# Designing a minibinder against 5-formyltetrahydrofolate cyclo-ligase

The target was 5-formyltetrahydrofolate cyclo-ligase, an enzyme of folate metabolism.

Target sequence: MKNMLRQKILQKRKEMTVEERERKSNKIIDTLCNSESYQKADVVFTYIGMEAEVNTYPLIERAWKDGKKVAVPIAKIKGEMYFVPISSFLELKKSRFGVMEPPKSKNQEILPQKTDFFLVPGSVFDQKGNRYGYGGGYYDRYFQQYLNIYKIAAAFSFQVMEFDLQVETFDIPVDCIVTEKGVIGGSNDEYFD

Its site combined hydrophobic and aromatic residues (A75, I77, F97, V99, Y134, Y138) with basic ones (R6, K14, K76, K78, R96, K104). The 94-residue binder met it mainly through its first and third helices and neighboring loops.

Starting binder: QNLFGILQVADIILEAMEALAKSNEDDVILTISKEELEEIFFGDYDAEELLKYLAYFFADGDDDDEDVADLLDKFEVEAEFDEDGDLVVKISRR

Structure prediction before any mutation:
């Protein structure tokens, strides 16, 4: 009952107050920005956190302040997705789908390198880095093209299950998960030291 | 609002549009049940917002995909919710 679990967890996330979301998001972003993965990266690949997600705006602001490029996704039909750089929130407009995105800019696409910082969204996670997304397999399909990328999830601690999720063979797990309570997983803790 | 849910609904409608393009029919009516919508959005969507986003997508199209742009030039999409909460979509030749 994969969809029932996602529905339950997403409802719990929606029930957080704005203040609770912001406090937990700030703890998560502090941990991300103190990581070696972040500090070594020239480019931060991140989604723009929607209302109930981890708030990624402070990560983006910090990355610009630290002289890094920030790349954000544009999702299309048929499971296609690409990333484009942004240098200001003023470049973002609310799309026809209600998300903040830059104007169409496929010719501005930037591809991830293994040394880049790459943040992955998800609805439900387990202790091994498996995740359920929001449907459509967008990030799984993306990572099938870029297998060497170190993948980091930001999540609230209640999104992380004590039991193993059931996943398909082409589902791509994340390498670690950062919550307001700390870091889960990672085959090399030095990467987050 | 789940962007990937909205894109999944748009994909369902585009598939019906492609099928209409290969047929001799002038229009098709597609129904996406309330149950299917709840599965796509994990029980969390707003009907008015969904209709708004679908209208925006099918009015302007996606310029990056020539096949999609061609379909949107040839076909018109009208969508509404019925009294059961099902999304009823009419696709017709322009």
């Amino acid at each position: 009952m994969k969809n029932m679990l996602r529905q339950k967890i997403l409802q719990k996330r929606k029930e957080m107050t704005v203040e609770e979301r912001e406090r937990k998001s700030n703890k998560i972003i502090d941990t991300l920005c103190n990581s070696e993965s972040y500090q070594k990266a020239d480019v931060v690949f991140t989604y723009i956190g929607m209302e109930a997600e981890v708030n990624t705006y402070p990560l983006i602001e910090r990355a610009w302040k630290d002289g890094k490029k920030v790349a954000v996704p544009i999702a299309k039909i048929k499971g296609e997705m690409y990333f484009v750089p942004i240098s200001s929130f003023l470049e973002l407009k609310k799309s026809r789908f209600g998300v903040m995105e830059p104007p169409k800019s496929k010719n501005q696409e930037i591809l991830p390198q293994k040394t880049d910082f790459f943040l992955v969204p998800g609805s439900v996670f387990d202790q091994k880095g498996n995740r359920y997304g929001y449907g459509g397999g967008y990030y799984d399909r993306y990572f099938q093209q870029y297998l060497n990328i170190y993948k980091i999830a930001a999540a609230f601690s209640f999104q992380v299950m004590e039991f193993d999720l059931q996943v398909e063979t082409f589902d791509i797990p994340v390498d670690c998960i950062v919550t307001e309570k700390g870091v889960i997983g990672g085959s090399n803790d030095e990467y987050f030291d | 609002q789940n962007l990937f849910g909205i894109l999944q609904v748009a994909d369902i409608i585009l598939e019906a549009m492609e099928a209409l393009a290969k047929s001799n029919e002038d229009d098709v009516i597609l129904t996406i049940s309330k149950e299917e919508l709840e599965e796509i959005f994990f029980g969390d969507y707003d009907a008015e917002e969904l209709l708004k986003y679908l209208a925006y997508f099918f009015a302007d199209g996606d310029d990056d995909d020539e096949d999609v742009a061609d379909l949107l030039d040839k076909f018109e999409v009208e969508a509404e919710f019925d009294e059961d909460g099902d999304l009823v979509v009419k696709i017709s030749r322009r």

All structures and binding effects here were computed rather than measured, and may be mistaken. Each round applied swaps to the parent sequence, the best design so far, and was judged against it.

## Round 1: L7V/D11I

Honestly, the L7V/D11I mutant looked like a big step backward in the prediction. Binder L7 had nestled among target A75, K76, I77, F97 and Y138, while D11 hydrogen-bonded to the target's K78 backbone. No reliable complex emerged. Valine is shorter and isoleucine's side chain cannot hydrogen-bond, so either could have been responsible.

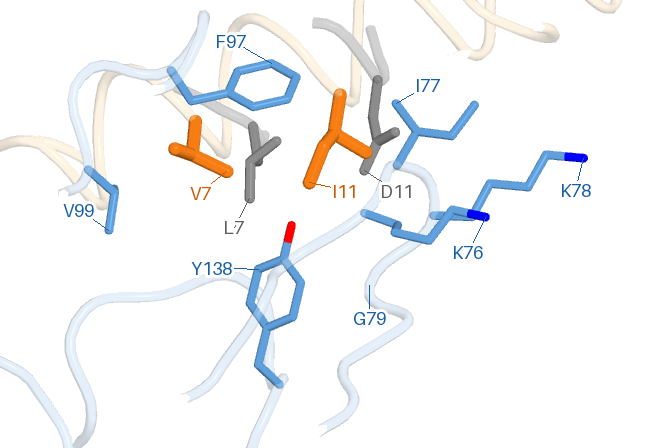
L7V/D11I near target I77, K78, F97 and Y138, with old side chains gray, new ones orange and target residues blue. Each close-up shows one of several predicted models, with close polar atoms joined by dashes; a bond that most other predictions lack is treated as absent in the text.

## Round 2: F57M/V68L

The F57M/V68L variant was expected to bind on par with the parent sequence. Binder M57 kept phenylalanine's contacts with target I77 and F97, while L68 only grazed I77. A long hydrophobic chain apparently could stand in for the ring.

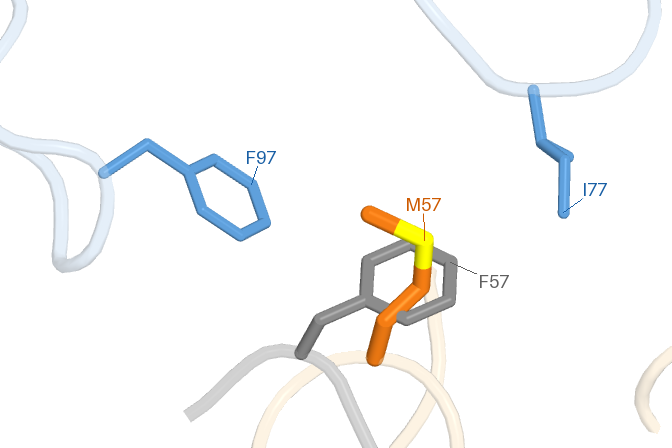
F57M beside target I77 and F97.

## Round 3: F4N/Y53R/Y56F/D65N

In this model, F4N/Y53R/Y56F/D65N left the binder far worse at binding. Binder F4 had rested against target A75, Y134 and Y138, and Y53 against R96, F97 and G98. The new placement was uncertain, but losing the F4 ring or putting arginine near target R96 were plausible costs.

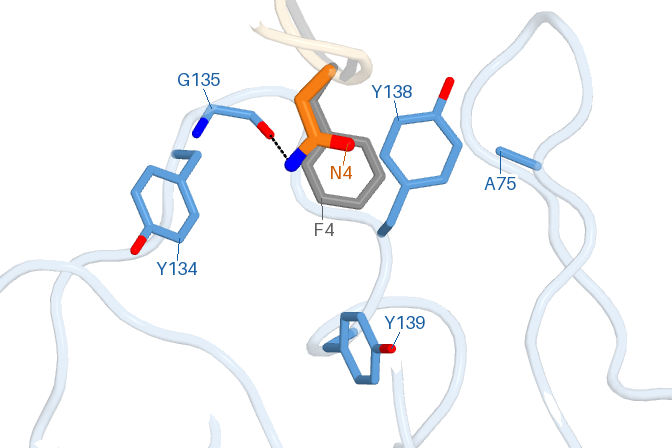
F4N near target A75, Y134 and Y138.

## Round 4: D64T/D65E

Next came D64T/D65E, which hardly changed predicted binding. Both binder loop aspartates had been marginal contacts. The longer E65 formed a salt bridge with target K76 but also approached target E80, whose like charge may have offset the gain.

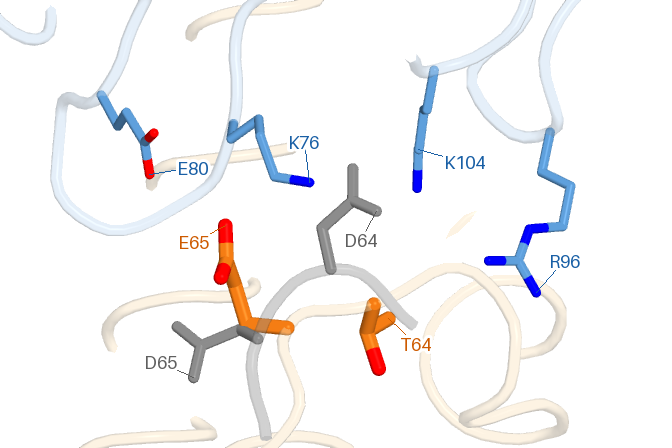
D64T/D65E near target K76, E80 and K104, with the old binder laid onto the new pose.

## Round 5: I40K/Y56G/F57Y/D67E

Swapping in I40K/Y56G/F57Y/D67E gave a stronger predicted binder, which became the parent sequence. On the third helix, G56 largely gave up target R96, while Y57 traded I77 for R96 and kept F97. Binder K40 merely brushed target Y134, and E67 made no lasting contact. These shifts did not clearly explain the gain.

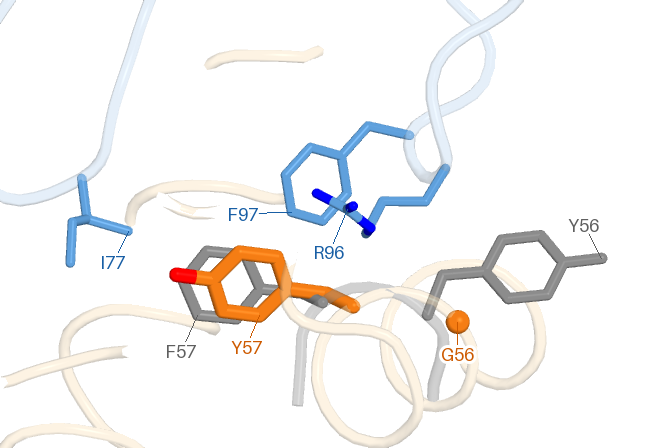
F57Y and Y56G near target I77, R96 and F97.

## Round 6: L14D/K40Q/F42L/D44R

Frankly, L14D/K40Q/F42L/D44R looked like a severe modelled setback, with no dependable docking arrangement. Binder F42 had spanned target N3, R6, Q7, L10 and Y134, and D44 had paired with target K14. Arginine reversed that charge, and D14 put an acid where leucine had met target I77. Any of these changes could have hurt.

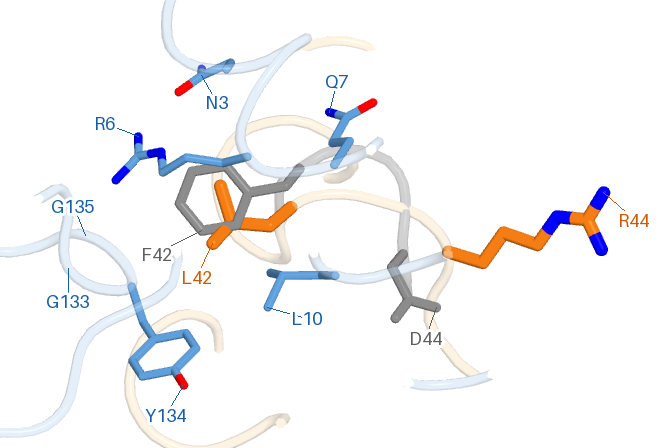
F42L/D44R near target N3, R6, L10 and Y134.

## Round 7: L3Y/F4M/F42V/Y57N

The L3Y/F4M/F42V/Y57N variant was predicted to bind far more weakly. The complex was too uncertain to interpret. The binder had lost rings at 4 and 42, both facing target Y134, and at 57, facing F97, which probably stripped away much hydrophobic contact.

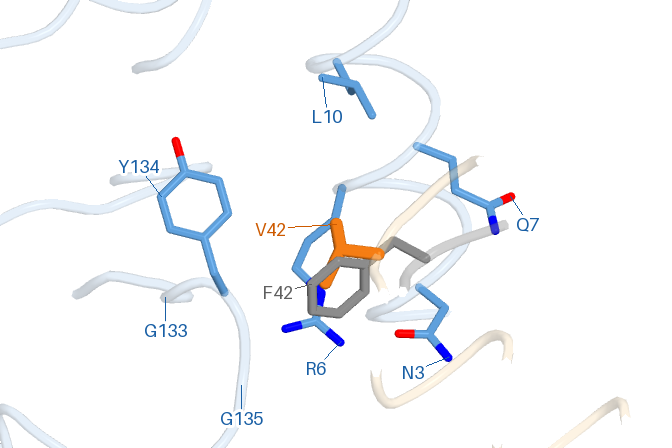
F42V near target R6, Q7, L10 and Y134.

## Round 8: L3Y/I6Q/Y53N/A79L

In this model, L3Y/I6Q/Y53N/A79L left the binder better at binding, and it became the parent sequence. Binder Y3 kept leucine's contacts with target F97 and V99 and added hydrogen bonds to E101 and the A75 backbone. Binder Q6 stayed against target F97 and bonded to its backbone. Binder N53 retained target R96 and F97, while L79 had no steady partner.

Adding hydrogen bonds without sacrificing packing probably helped, though no swap was isolated. L3Y had also featured in round 7, a reminder that a group's result says little about each member.

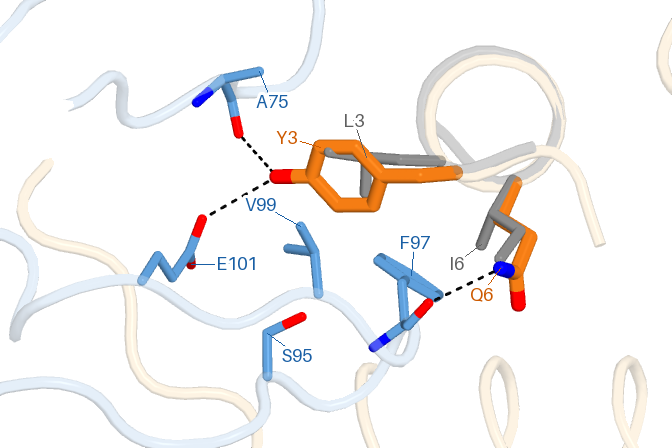
L3Y/I6Q beside target A75, F97, V99 and E101.

## Round 9: Q8N/F42E/N53Q/Y57V

Consider Q8N/F42E/N53Q/Y57V, which badly hurt predicted binding. No trustworthy structure resulted. Glutamate replaced the binder ring lying against target L10 and Y134, and valine shortened the side chain facing target F97. Both plausibly weakened packing.

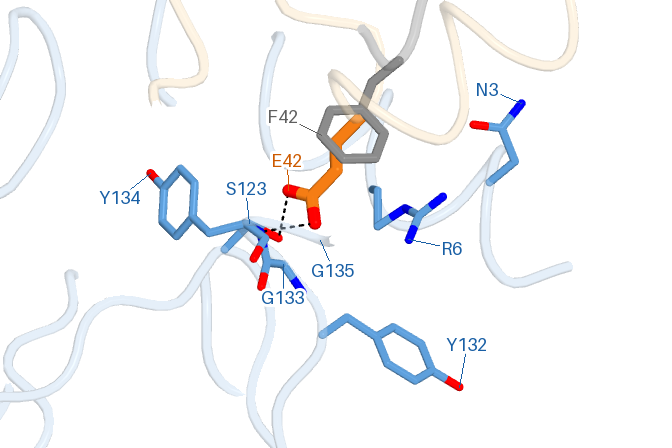
F42E near target N3, R6 and Y134.

## Round 10: L7N/D11I/E39N/D63E

Swapping in L7N/D11I/E39N/D63E left a far weaker predicted binder with no settled placement. Asparagine brought a polar group to the binder position facing target F97 and Y138, and isoleucine again removed the aspartate that bonded to target K78. As in round 1, positions 7 and 11 changed together, so their effects could not be separated.

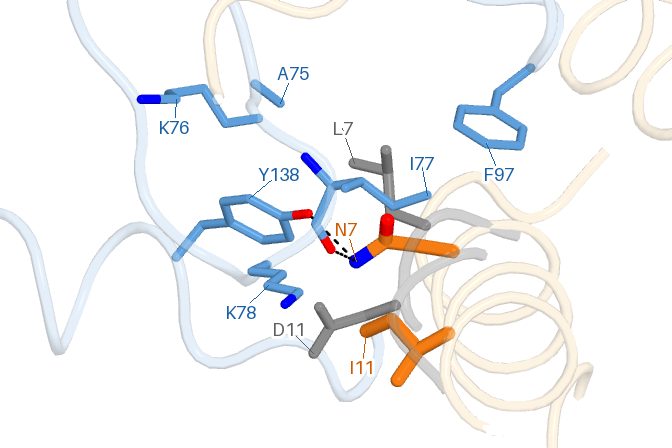
L7N/D11I near target A75, K78, F97 and Y138.

## Round 11: L14V/G61P

Honestly, the L14V/G61P mutant looked like a computed improvement, and it became the parent sequence. Binder V14 still met target I77, and P61 only skimmed R96. Around the proline, however, binder D60 gained a backbone hydrogen bond to target R96, D62 a salt bridge and Y57 a packing contact, although D63 lost its bridge to K76. Proline may have steadied this acidic loop.

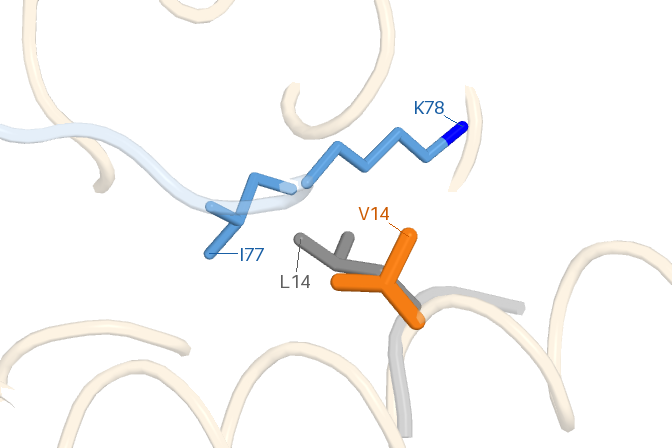
L14V beside target I77 and K78.

## Round 12: F4Y/F42H/L54N/D64F

The F4Y/F42H/L54N/D64F variant was expected to bind much more weakly. Binder Y4 lost target A75, H42 lost N3 and Q7 despite bonding to the Y134 backbone, and N54 nearly left F97. Binder F64 gave up hydrogen bonds to target K76 and Y82, and the loop's backbone bond and salt bridge to R96 disappeared. The damage seemed spread across the interface.

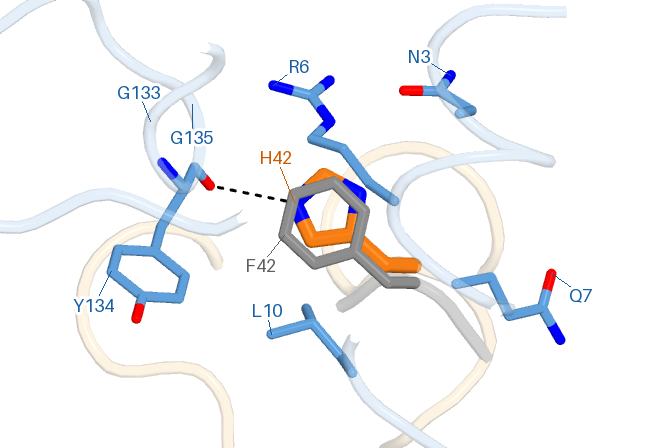
F42H near target N3, R6, Q7, L10 and Y134.

## Round 13: Y3N/F4E/G5K/L54D

In this model, Y3N/F4E/G5K/L54D left the binder much worse at binding, and its position was unresolved. Binder Y3, F4 and L54 had covered target A75, F97, V99, Y134 and Y138. Polar or charged replacements were probably poor partners for that greasy surface.

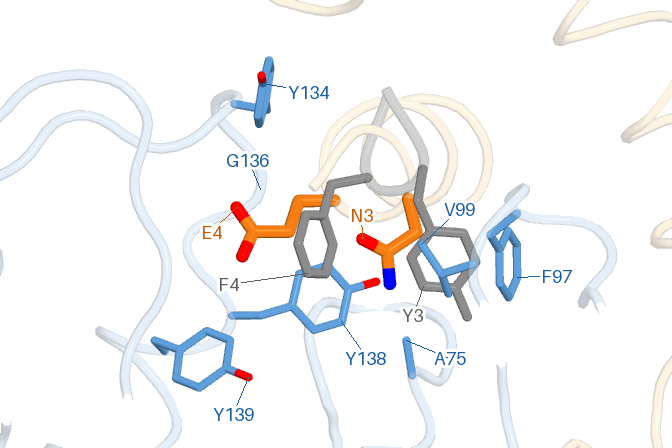
F4E and Y3N near target A75, F97, Y134 and Y138.

## Round 14: Y3Q/Q6L/E39A/D44E

Now for Y3Q/Q6L/E39A/D44E, which hurt predicted binding. Binder Q3 retained only target V99, and L6 touched F97 without the hydrogen bond. Binder A39 kept its backbone bond to target N3, and E44 kept the K14 salt bridge. The first-helix losses therefore seemed the likelier cause.

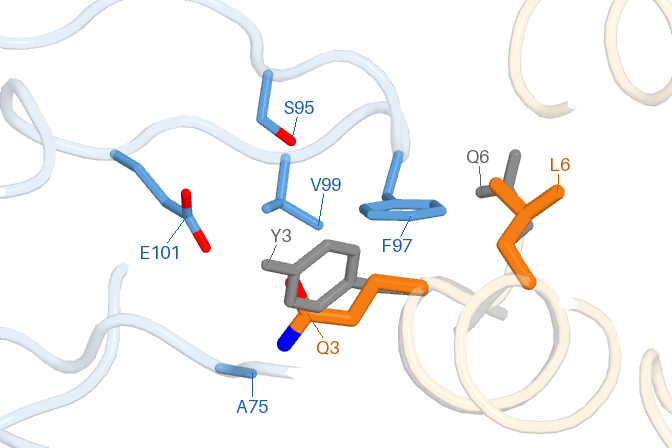
Y3Q/Q6L beside target A75, F97, V99 and E101.

## Round 15: N2V/Y3F/F42L/D62A

Swapping in N2V/Y3F/F42L/D62A produced a far weaker predicted binder. Binder V2 lost target Y134, and F3, lacking a hydroxyl, lost the bonds to A75 and E101. Binder L42 no longer reached target Q7, and A62 forfeited salt bridges to R96 and K104. Much hydrophobic contact survived, suggesting that the polar contacts mattered too.

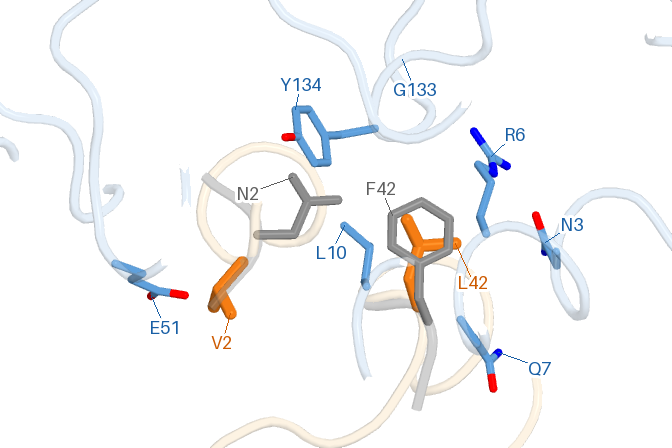
F42L and N2V near target N3, R6, Q7 and Y134.

## Round 16: Q1A/Q8D/K40M/Y57F

In truth, Q1A/Q8D/K40M/Y57F looked like a step backward in the prediction. Binder F57 kept target F97 but traded R96 for I77, and D8 exchanged packing against target G135 and G136 for a hydrogen bond to the G136 backbone. Binder positions 1 and 40 stayed peripheral. The contacts offered no clear culprit.

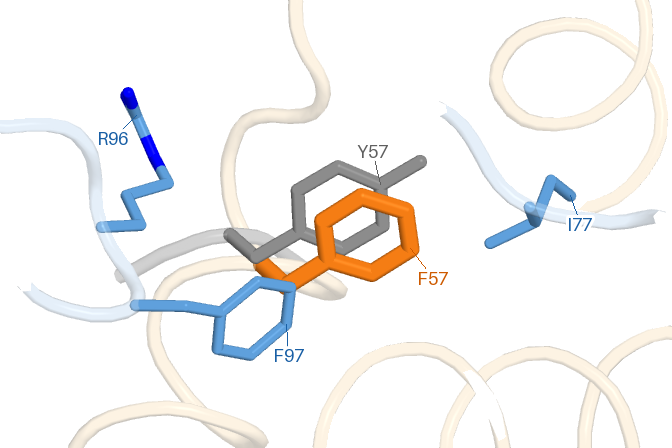
Y57F near target I77, R96 and F97.

## The resulting design

The best design came from round 11 and also carried the swaps from rounds 5 and 8. It was predicted to bind far better than the start, with a confidently modelled interface.

Final binder: QNYFGQLQVADIIVEAMEALAKSNEDDVILTISKEELEEKFFGDYDAEELLKNLAGYFADPDDDDEEVADLLDKFEVELEFDEDGDLVVKISRR

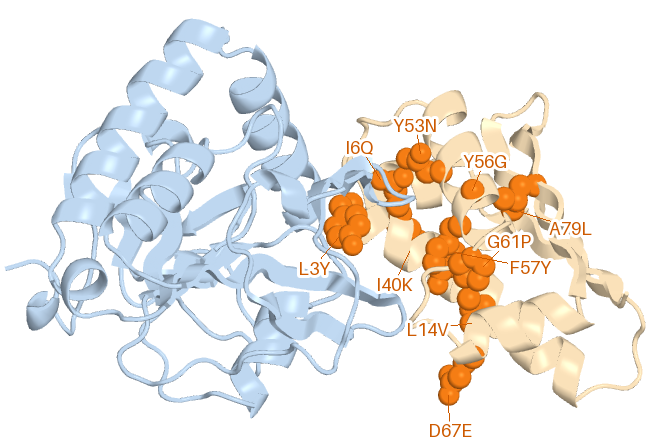
The whole final complex, with the target pale blue, the binder pale orange and side chains that differ from the start as orange spheres.

## What this target wants

The predictions favored a hydrophobic center: binder F4 and L7 against target A75 and Y138, F42 against L10 and Y134, and L54 and Y57 against F97. Around it, they favored side chains that both pack and hydrogen-bond: binder N2 to target Y134, Y3 to A75 and E101, Q6 to F97, and D11 to K78. Acids suited the basic rim, with binder E18 meeting target K78, D44 meeting K14, and the loop from 60 to 65, containing P61, meeting K76, R96 and K104.

Every variant that replaced binder F4, L7, D11, F42 or L54 scored far worse, though always alongside other swaps. The predictions thus argued against shrinking or adding polarity to the hydrophobic anchors, giving up the tyrosine at 3, or removing the acids at 11, 44 and 62.